Mutating a nanobody against a GNAT family N-acetyltransferase

Target sequence: MKISNLVDCPSEIEVVANWYFNEWDHKDSEATLENVIEKVSSISNRTAFVAHIDGELAGAGELKYREYSDYPSYNHWLDGICVPIEHRGKGISTALIEFAKSKSIELQIPAIYLRCEEHLVKLYESHGFQVVCVEETKFIMEFKVNT

Starting nanobody: EVQLQASGGGLVQAGGSLRLSCAASGRTDYIAVMAWFRQAPGKEREFVTAIVAYNNSTSYTDSVKGRFTISRDNAKNTVYLEMNSLKPEDTAVYYCATSDKYIARTVGRAERYKYWGQGTQVTVSS

Here is the predicted structure of the unmutated complex.
């Protein structure tokens, strides 16, 4: 398994954009695949990465900067973790999470955040995240890089 | 839509113990956190302790650590505060509060809490 920056794998951009569009962005009536391709290809305030198994694209994720008025200190987010069903159960999500943690150390980001549903809390706790906010069914979790 | 009933206050000598209760009723489905605050005469309302619904984790203000214990009974939607080794400076009206949102960094801020009980007086004599 090899994890690479998406900017170094430009041929994968459209595939990842299709994954994101079909998983999340199709719910937004103003979203288009072309807009998602532009977002996925952007290096502004984000680092996108992909996993390959035997040369086959097998997963994606991103670290992005985003400010939320409700969470003024939670600015760096692990997002977009996506593993196609044919590649699940091979440790790809684990590798993507650990790559994001290593990237945050490299970039000197003091903490990274994610939002998940309750059934994923134990997974992220096993990677050193802790719950810092609960609202209805959504959990916000934190990994402190430099404590 | 949540009503809170606090009870169990009273007069006690220093070194004594009290148990406070806070019963929640109404729409309790999304209570994320329940907390106790207190207000002494002439002072601002201050955080005492909280319990988080999803895992029962607890937090305490420093002045009560080791003396106070928060717990809850999910079947009754009731939170308890066991207060031991009481000191005169613990004298206050004790308020229970709940929110449908838990934020760890600001759990001690009163403005985070949506619903409040009317309070119960605790008086600790020297």
């Amino acid at each position: 398994m090899k994890i690479s920056n998406l900017v170094d794998c430009p041929s994968e951009i459209e595939v990842v954009a299709n994954w994101y569009f079909n998983e999340w962005d199709h719910k937004d009536s103003e979203a288009t695949l072309e807009n998602v391709i532009e977002k996925v290809s952007s290096i502004s305030n984000r680092t996108a990465f992909v996993a390959h198994i035997d040369g086959e694209l097998a997963g994606a994720g991103e670290l992005k900067y985003r400010e939320y008025s409700d969470y003024p200190s939670y600015n760096h987010w692990l997002d977009g973790i996506c593993v196609p069903i044919e590649h699940r159960g091979k440790g790809i999500s684990t590798a993507l999470i650990e790559f994001a943690k290593s990237k945050s150390i490299e970039l000197q980001i003091p903490a990274i955040y994610l939002r998940c549903e309750e059934h994923l809390v134990k997974l992220y706790e096993s990677h050193g995240f802790q719950v810092v906010c609960v609202e209805e069914t959504k959990f916000i979790m934190e990994f402190k890089v430099n404590t | 839509e949540v009503q809170l009933q606090a009870s169990g206050g009273g007069l006690v000598q220093a070194g004594g113990s009290l148990r406070l209760s806070c019963a929640a009723s109404g729409r309790t489905d999304y209570i994320a956190v329940m907390a106790w605050f207190r207000q002494a005469p002439g002072k601002e309302r201050e955080f005492v302790t909280a319990i988080v619904a999803y895992n029962n984790s607890t937090s305490y203000t420093d002045s009560v650590k080791g003396r106070f214990t928060i717990s809850r009974d999910n079947a009754k939607n009731t939170v308890y505060l066991e207060m031991n080794s009481l000191k005169p400076e613990d004298t206050a009206v004790y308020y229970c509060a709940t929110s449908d949102k838990y934020i760890a960094r600001t759990v001690g801020r009163a403005e985070r809490y949506k619903y409040w009980g009317q309070g119960t007086q605790v008086t600790v004599s020297s």

The site centers on target strand residues 130–135, F139, E142 and K144, flanked by helix residues E118 and E125 and loop residues Y74 and E136. All structures and binding effects here are model predictions, and experiments might show otherwise.

Numbering is sequential along each chain, not an antibody scheme. Mutations are always in the nanobody, and each variant is compared with the baseline, the best design so far.

Problem: The starting design has no reliable pose, so the contacts of Y54 in CDR2 are unknown. What does Y54W do?

Solution: Predicted affinity falls. The pose remains uncertain, leaving no contacts to explain why.

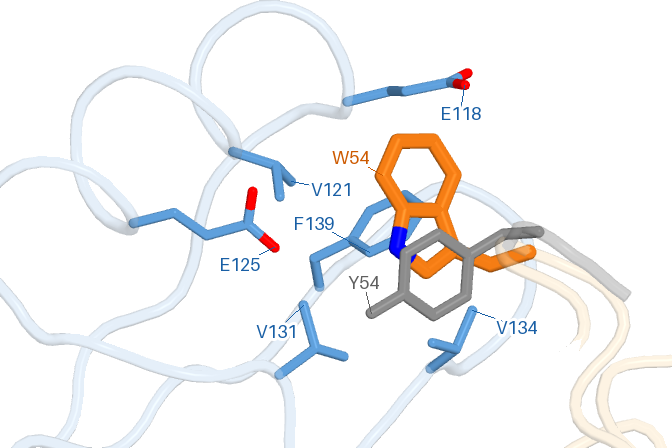
Y54W near target V131, V134 and F139, with the old side chain gray, the new one orange and target residues blue. Only one of the repeated predictions is pictured each time, with dashes for its possible hydrogen bonds; only those that persist from model to model count as bonds in the text.

Problem: D100 in CDR3 likewise has no assignable partners. How does D100E fare?

Solution: It is predicted to be advantageous and enters the baseline. A pose emerges, with E100 grazing target V134, E135 and E136. Such faint contact does not explain the gain.

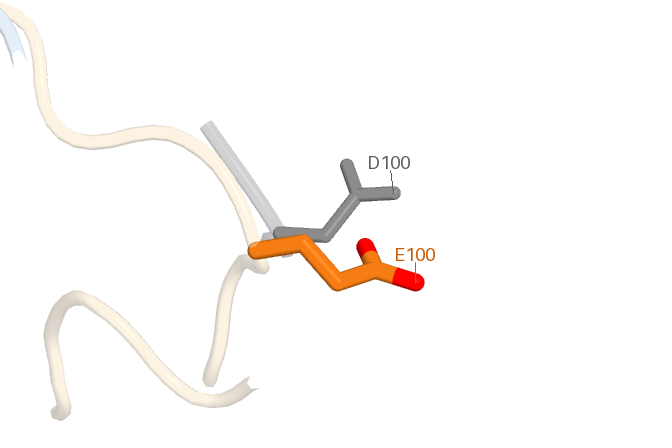
D100E, with no target residue close enough to draw.

Problem: A32 in CDR1 only brushes target V134. What follows from A32K?

Solution: Predicted affinity rises, and K32 is kept. It rests against target V134 and E136 and hydrogen-bonds to the E136 backbone, although nanobody R105 leaves target Y74. Lysine's reach and positive charge probably suit this acidic loop.

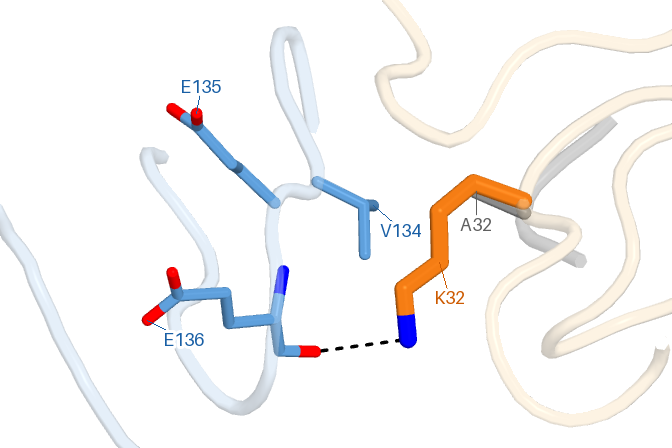
A32K beside target V134, E135 and E136.

Problem: K114 in CDR3 has no lasting target contact. Does K114D matter?

Solution: The charge reversal is predicted to be tolerated, without a gain, so the baseline stands. D114 also stays clear of the target, which likely explains the indifference. Nanobody K101 and R105 lose contacts with target C133 and S73 at no evident cost.

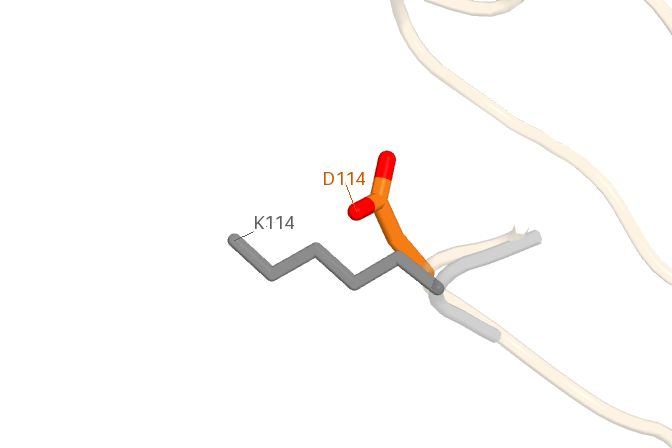
K114D, with no target residue near enough to show.

Problem: Y54 now lies against target V131, V134 and F139. How does Y54H compare?

Solution: It is predicted to be damaging. H54 keeps those partners, while nanobody K101 leaves target C133 and R105 gains target P72 and Y74. A smaller, more polar ring probably suits this hydrophobic patch less well.

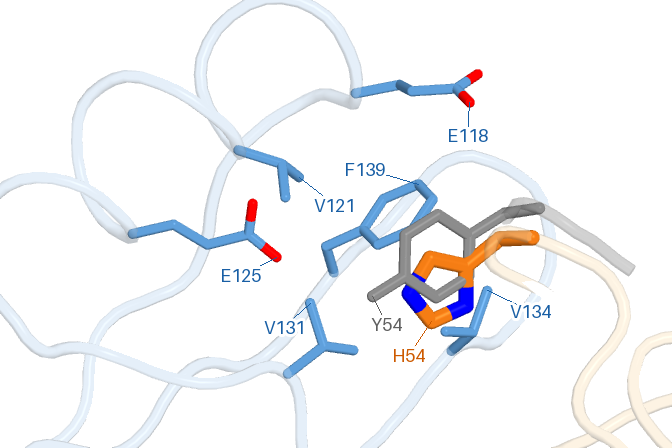
Y54H near target V131, V134 and F139.

Problem: Y54 covers that patch, E100 skims target residues 134–136, and Y102 in CDR3 touches target V134 and forms a backbone-to-backbone hydrogen bond with it. What do Y54W, E100R and Y102E do together?

Solution: Predicted affinity falls sharply, and no dependable pose remains. Placing glutamate near target E135 and E136 could be unfavorable, but no single mutation can be blamed.

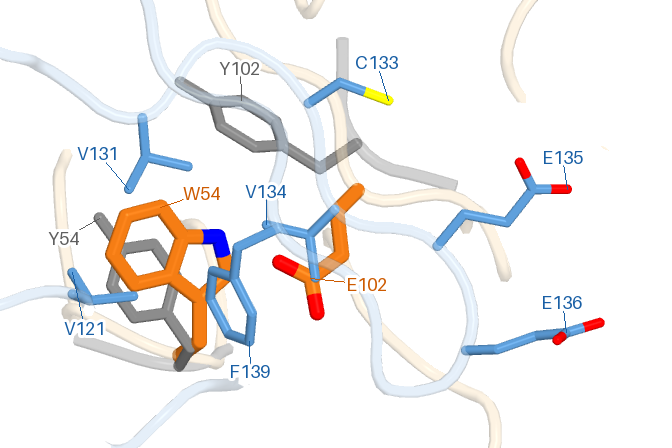
Y54W and Y102E, laid onto the earlier pose, near target V131, V134, E135 and F139.

Problem: Y54F removes the hydroxyl from the ring facing target V131, V134 and F139. What is the effect?

Solution: Predicted affinity is about unchanged, and Y54 stays. F54 meets the same partners, suggesting that the ring matters more than the hydroxyl. K101 and R105 shift as they do with Y54H, so those shifts probably do not explain histidine's penalty.

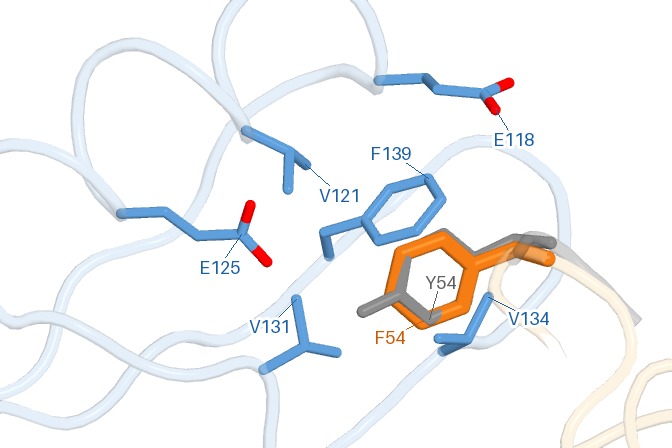
Y54F near target V131, V134 and F139.

Problem: In CDR3, K101 touches target C133 and forms a salt bridge with E135, while R105 hydrogen-bonds to target S73. What happens when K101S and R105S join Y54F on the hydrophobic patch?

Solution: The combination is predicted to be damaging. F54 holds its contacts, but S101 touches target E135 without a salt bridge and S105 has no stable partner. Since Y54F alone is neutral, one or both serines probably cause the loss.

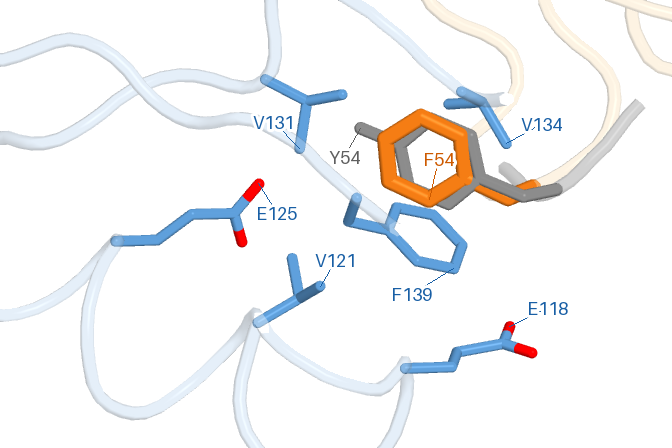
Y54F in the triple variant, near target V131, V134 and F139.

Problem: Y102 meets target V134 through packing and a backbone hydrogen bond. What about Y102I?

Solution: Predicted affinity drops steeply, and the model can no longer place the nanobody reliably. Isoleucine branches close to the backbone and may crowd this pairing, though no contacts are available to confirm that.

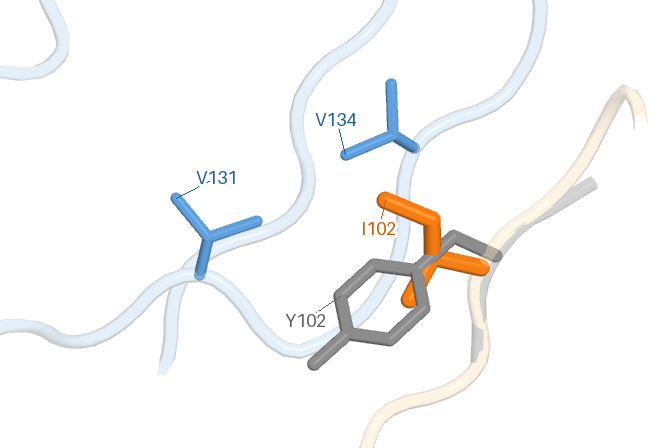
Y102I beside target V131 and V134.

Problem: K32 touches target V134 and E136 and bonds to the E136 backbone. How does K32R compare?

Solution: Predicted affinity falls. R32 retains the E136 interactions but loses V134, while nanobody R105 regains target Y74. Positive charge alone seems insufficient, and lysine's slimmer tip may let its chain settle against the valine.

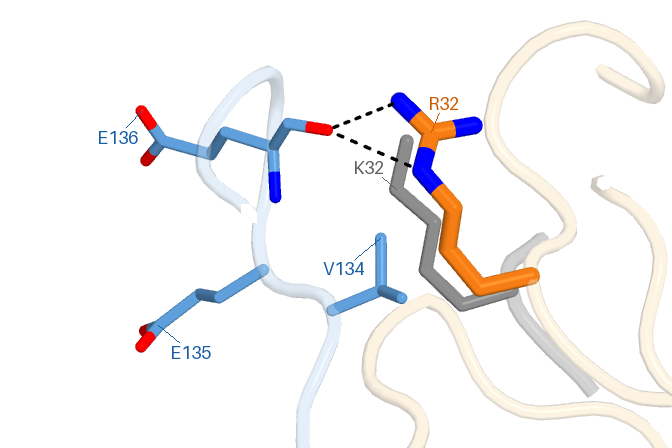
K32R beside target V134, E135 and E136.

Problem: K32 engages target V134 and E136, Y54 covers the hydrophobic patch, and S99 in CDR3 has no regular partner. What comes of K32A, Y54W and S99D?

Solution: This variant is predicted to be damaging. A32 loses target E136 and only grazes V134, W54 adds target V121, and D99 remains unengaged. Nanobody K101 and R105 gain target Y71 and Y74. Undoing the helpful A32K plausibly contributes, though the effects cannot be separated.

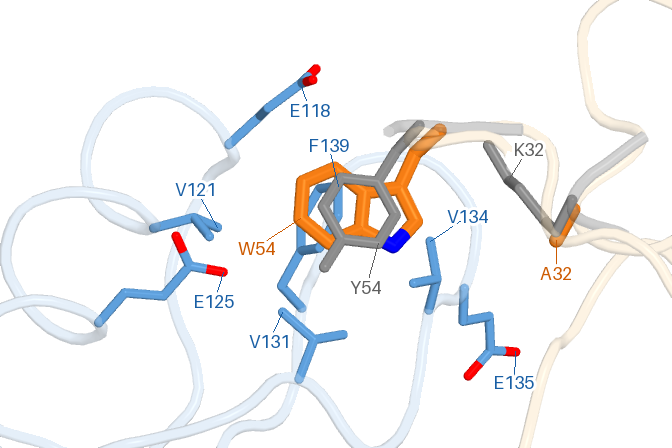
Y54W and K32A near target V121, V131, V134 and F139.

Problem: E100 skims target residues 134–136, Y102 pairs with target V134, and I103 in CDR3 brushes target V132 and C133. How do E100D, Y102M and I103H fare?

Solution: Predicted affinity rises, and all three enter the baseline. D100 stays peripheral, M102 preserves both V134 interactions, and H103 settles against target C133 as nanobody K101 leaves it. The closer fit at 103 may help, but it is not tested alone.

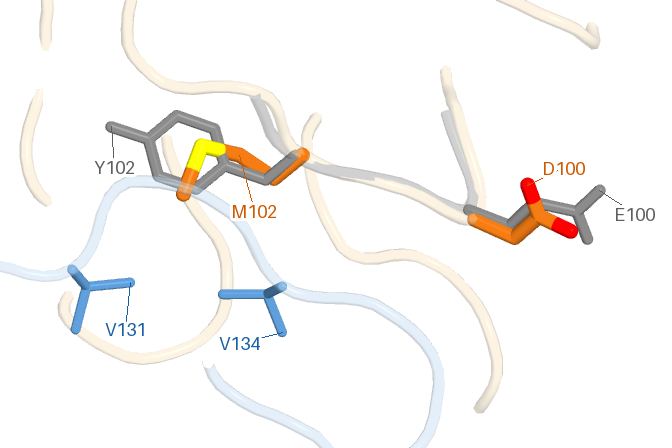
Y102M and E100D, with target V131 and V134.

Problem: K101 forms its salt bridge with target E135, and M102 pairs with target V134. R105 now forms a salt bridge with target E142, close to the like-charged target K144. What do K101M, M102F and R105E do?

Solution: Together they are predicted to be severely damaging. M101 still touches target E135, F102 keeps the V134 pairing and adds C133, and E105 moves to target Y74. Both salt bridges vanish, and removing positive charge opposite these glutamates is a likely cause.

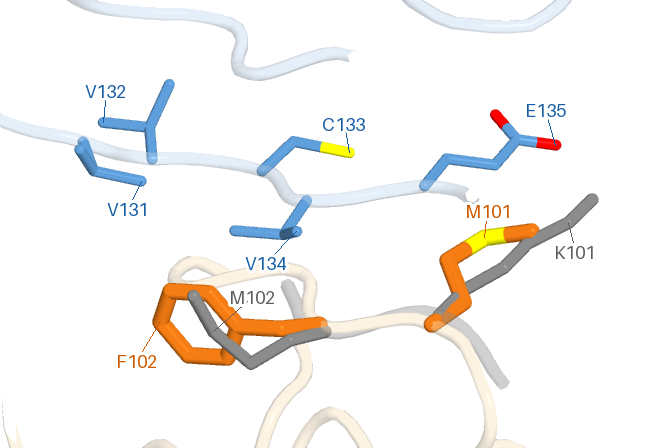
M102F and K101M along target residues V131 to E135.

Problem: D100 grazes target residues 134–136, M102 pairs with target V134, and R105 sits by target E142 and K144. What results from D100E, M102Y and R105Y?

Solution: The set is predicted to be advantageous and becomes the baseline. The restored E100 and Y102 keep the same contacts. Y105 lies against target V132 and E142 and hydrogen-bonds to both E142 and K144. A neutral hydroxyl can serve both charges without arginine's repulsion, a plausible reason for the gain, although the reversions may contribute.

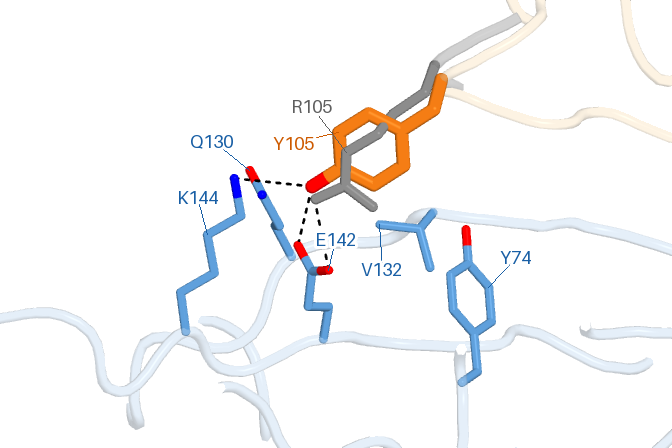
R105Y near target V132, E142 and K144.

Problem: Y54 still covers target V131, V134 and F139. How does Y54I compare?

Solution: Predicted affinity falls a long way. I54 touches target E118 and F139 but leaves both valines. Nanobody K101 loses its salt bridge and Y105 loses target V132 and K144, despite new contacts from N55 to target E125 and from Y102 to target V131 and V132. Without a broad ring here, the whole interface appears to shift.

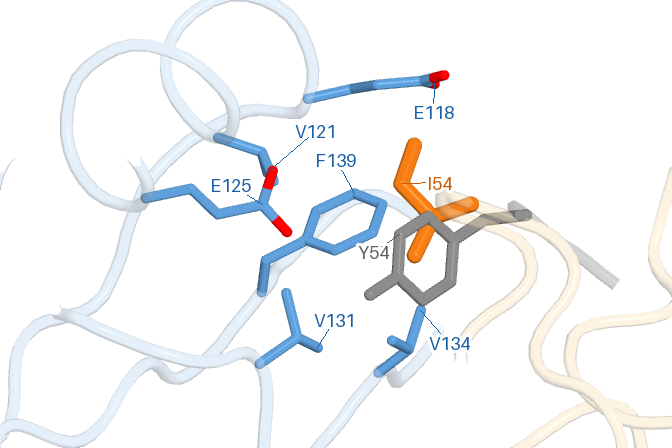
Y54I near target E118, V131, V134 and F139.

Problem: Y54 covers the patch, A104 in CDR3 touches target V132 and pairs with its backbone, and Y105 links target E142 and K144. What follows from Y54S, A104L and Y105H?

Solution: A large loss of affinity is predicted, with no trustworthy pose. Serine may leave the patch bare, leucine may crowd the strand, and histidine may fall short of the charged pair, but their shares are unknown.

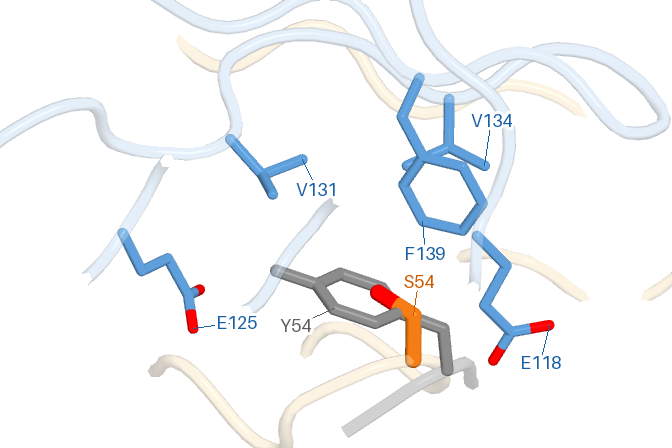
Y54S near target V131, V134 and F139.

The best design carries A32K, D100E, I103H and R105Y. It has a confidently modelled interface and far higher predicted affinity than the start.

Final nanobody: EVQLQASGGGLVQAGGSLRLSCAASGRTDYIKVMAWFRQAPGKEREFVTAIVAYNNSTSYTDSVKGRFTISRDNAKNTVYLEMNSLKPEDTAVYYCATSEKYHAYTVGRAERYKYWGQGTQVTVSS

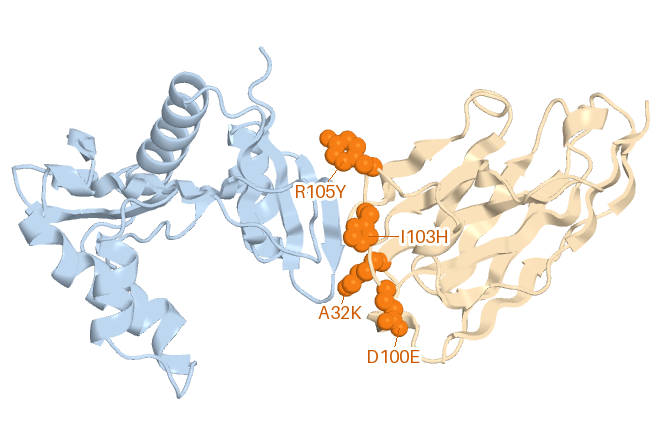
The final complex, with the target pale blue, the nanobody pale orange and side chains that differ from the start as orange spheres.

The predictions favor a CDR3 that runs along the target's strand, with nanobody positions 102 and 104 bonding to the backbones of target V134 and V132. Tyrosine fits at 102, as does methionine in one combination, while alanine serves at 104 and histidine at 103 rests against target C133. Around this core, they favor tyrosine or phenylalanine at 54 over target V131, V134 and F139, lysine at 32 reaching target V134 and E136, lysine at 101 opposite target E135, and tyrosine at 105 between target E142 and K144.

They disfavor histidine, isoleucine and probably tryptophan at 54, isoleucine at 102, and arginine or alanine at 32. On evidence from combined mutations only, they also argue against losing the charge at 101 or placing glutamate at 102 or 105.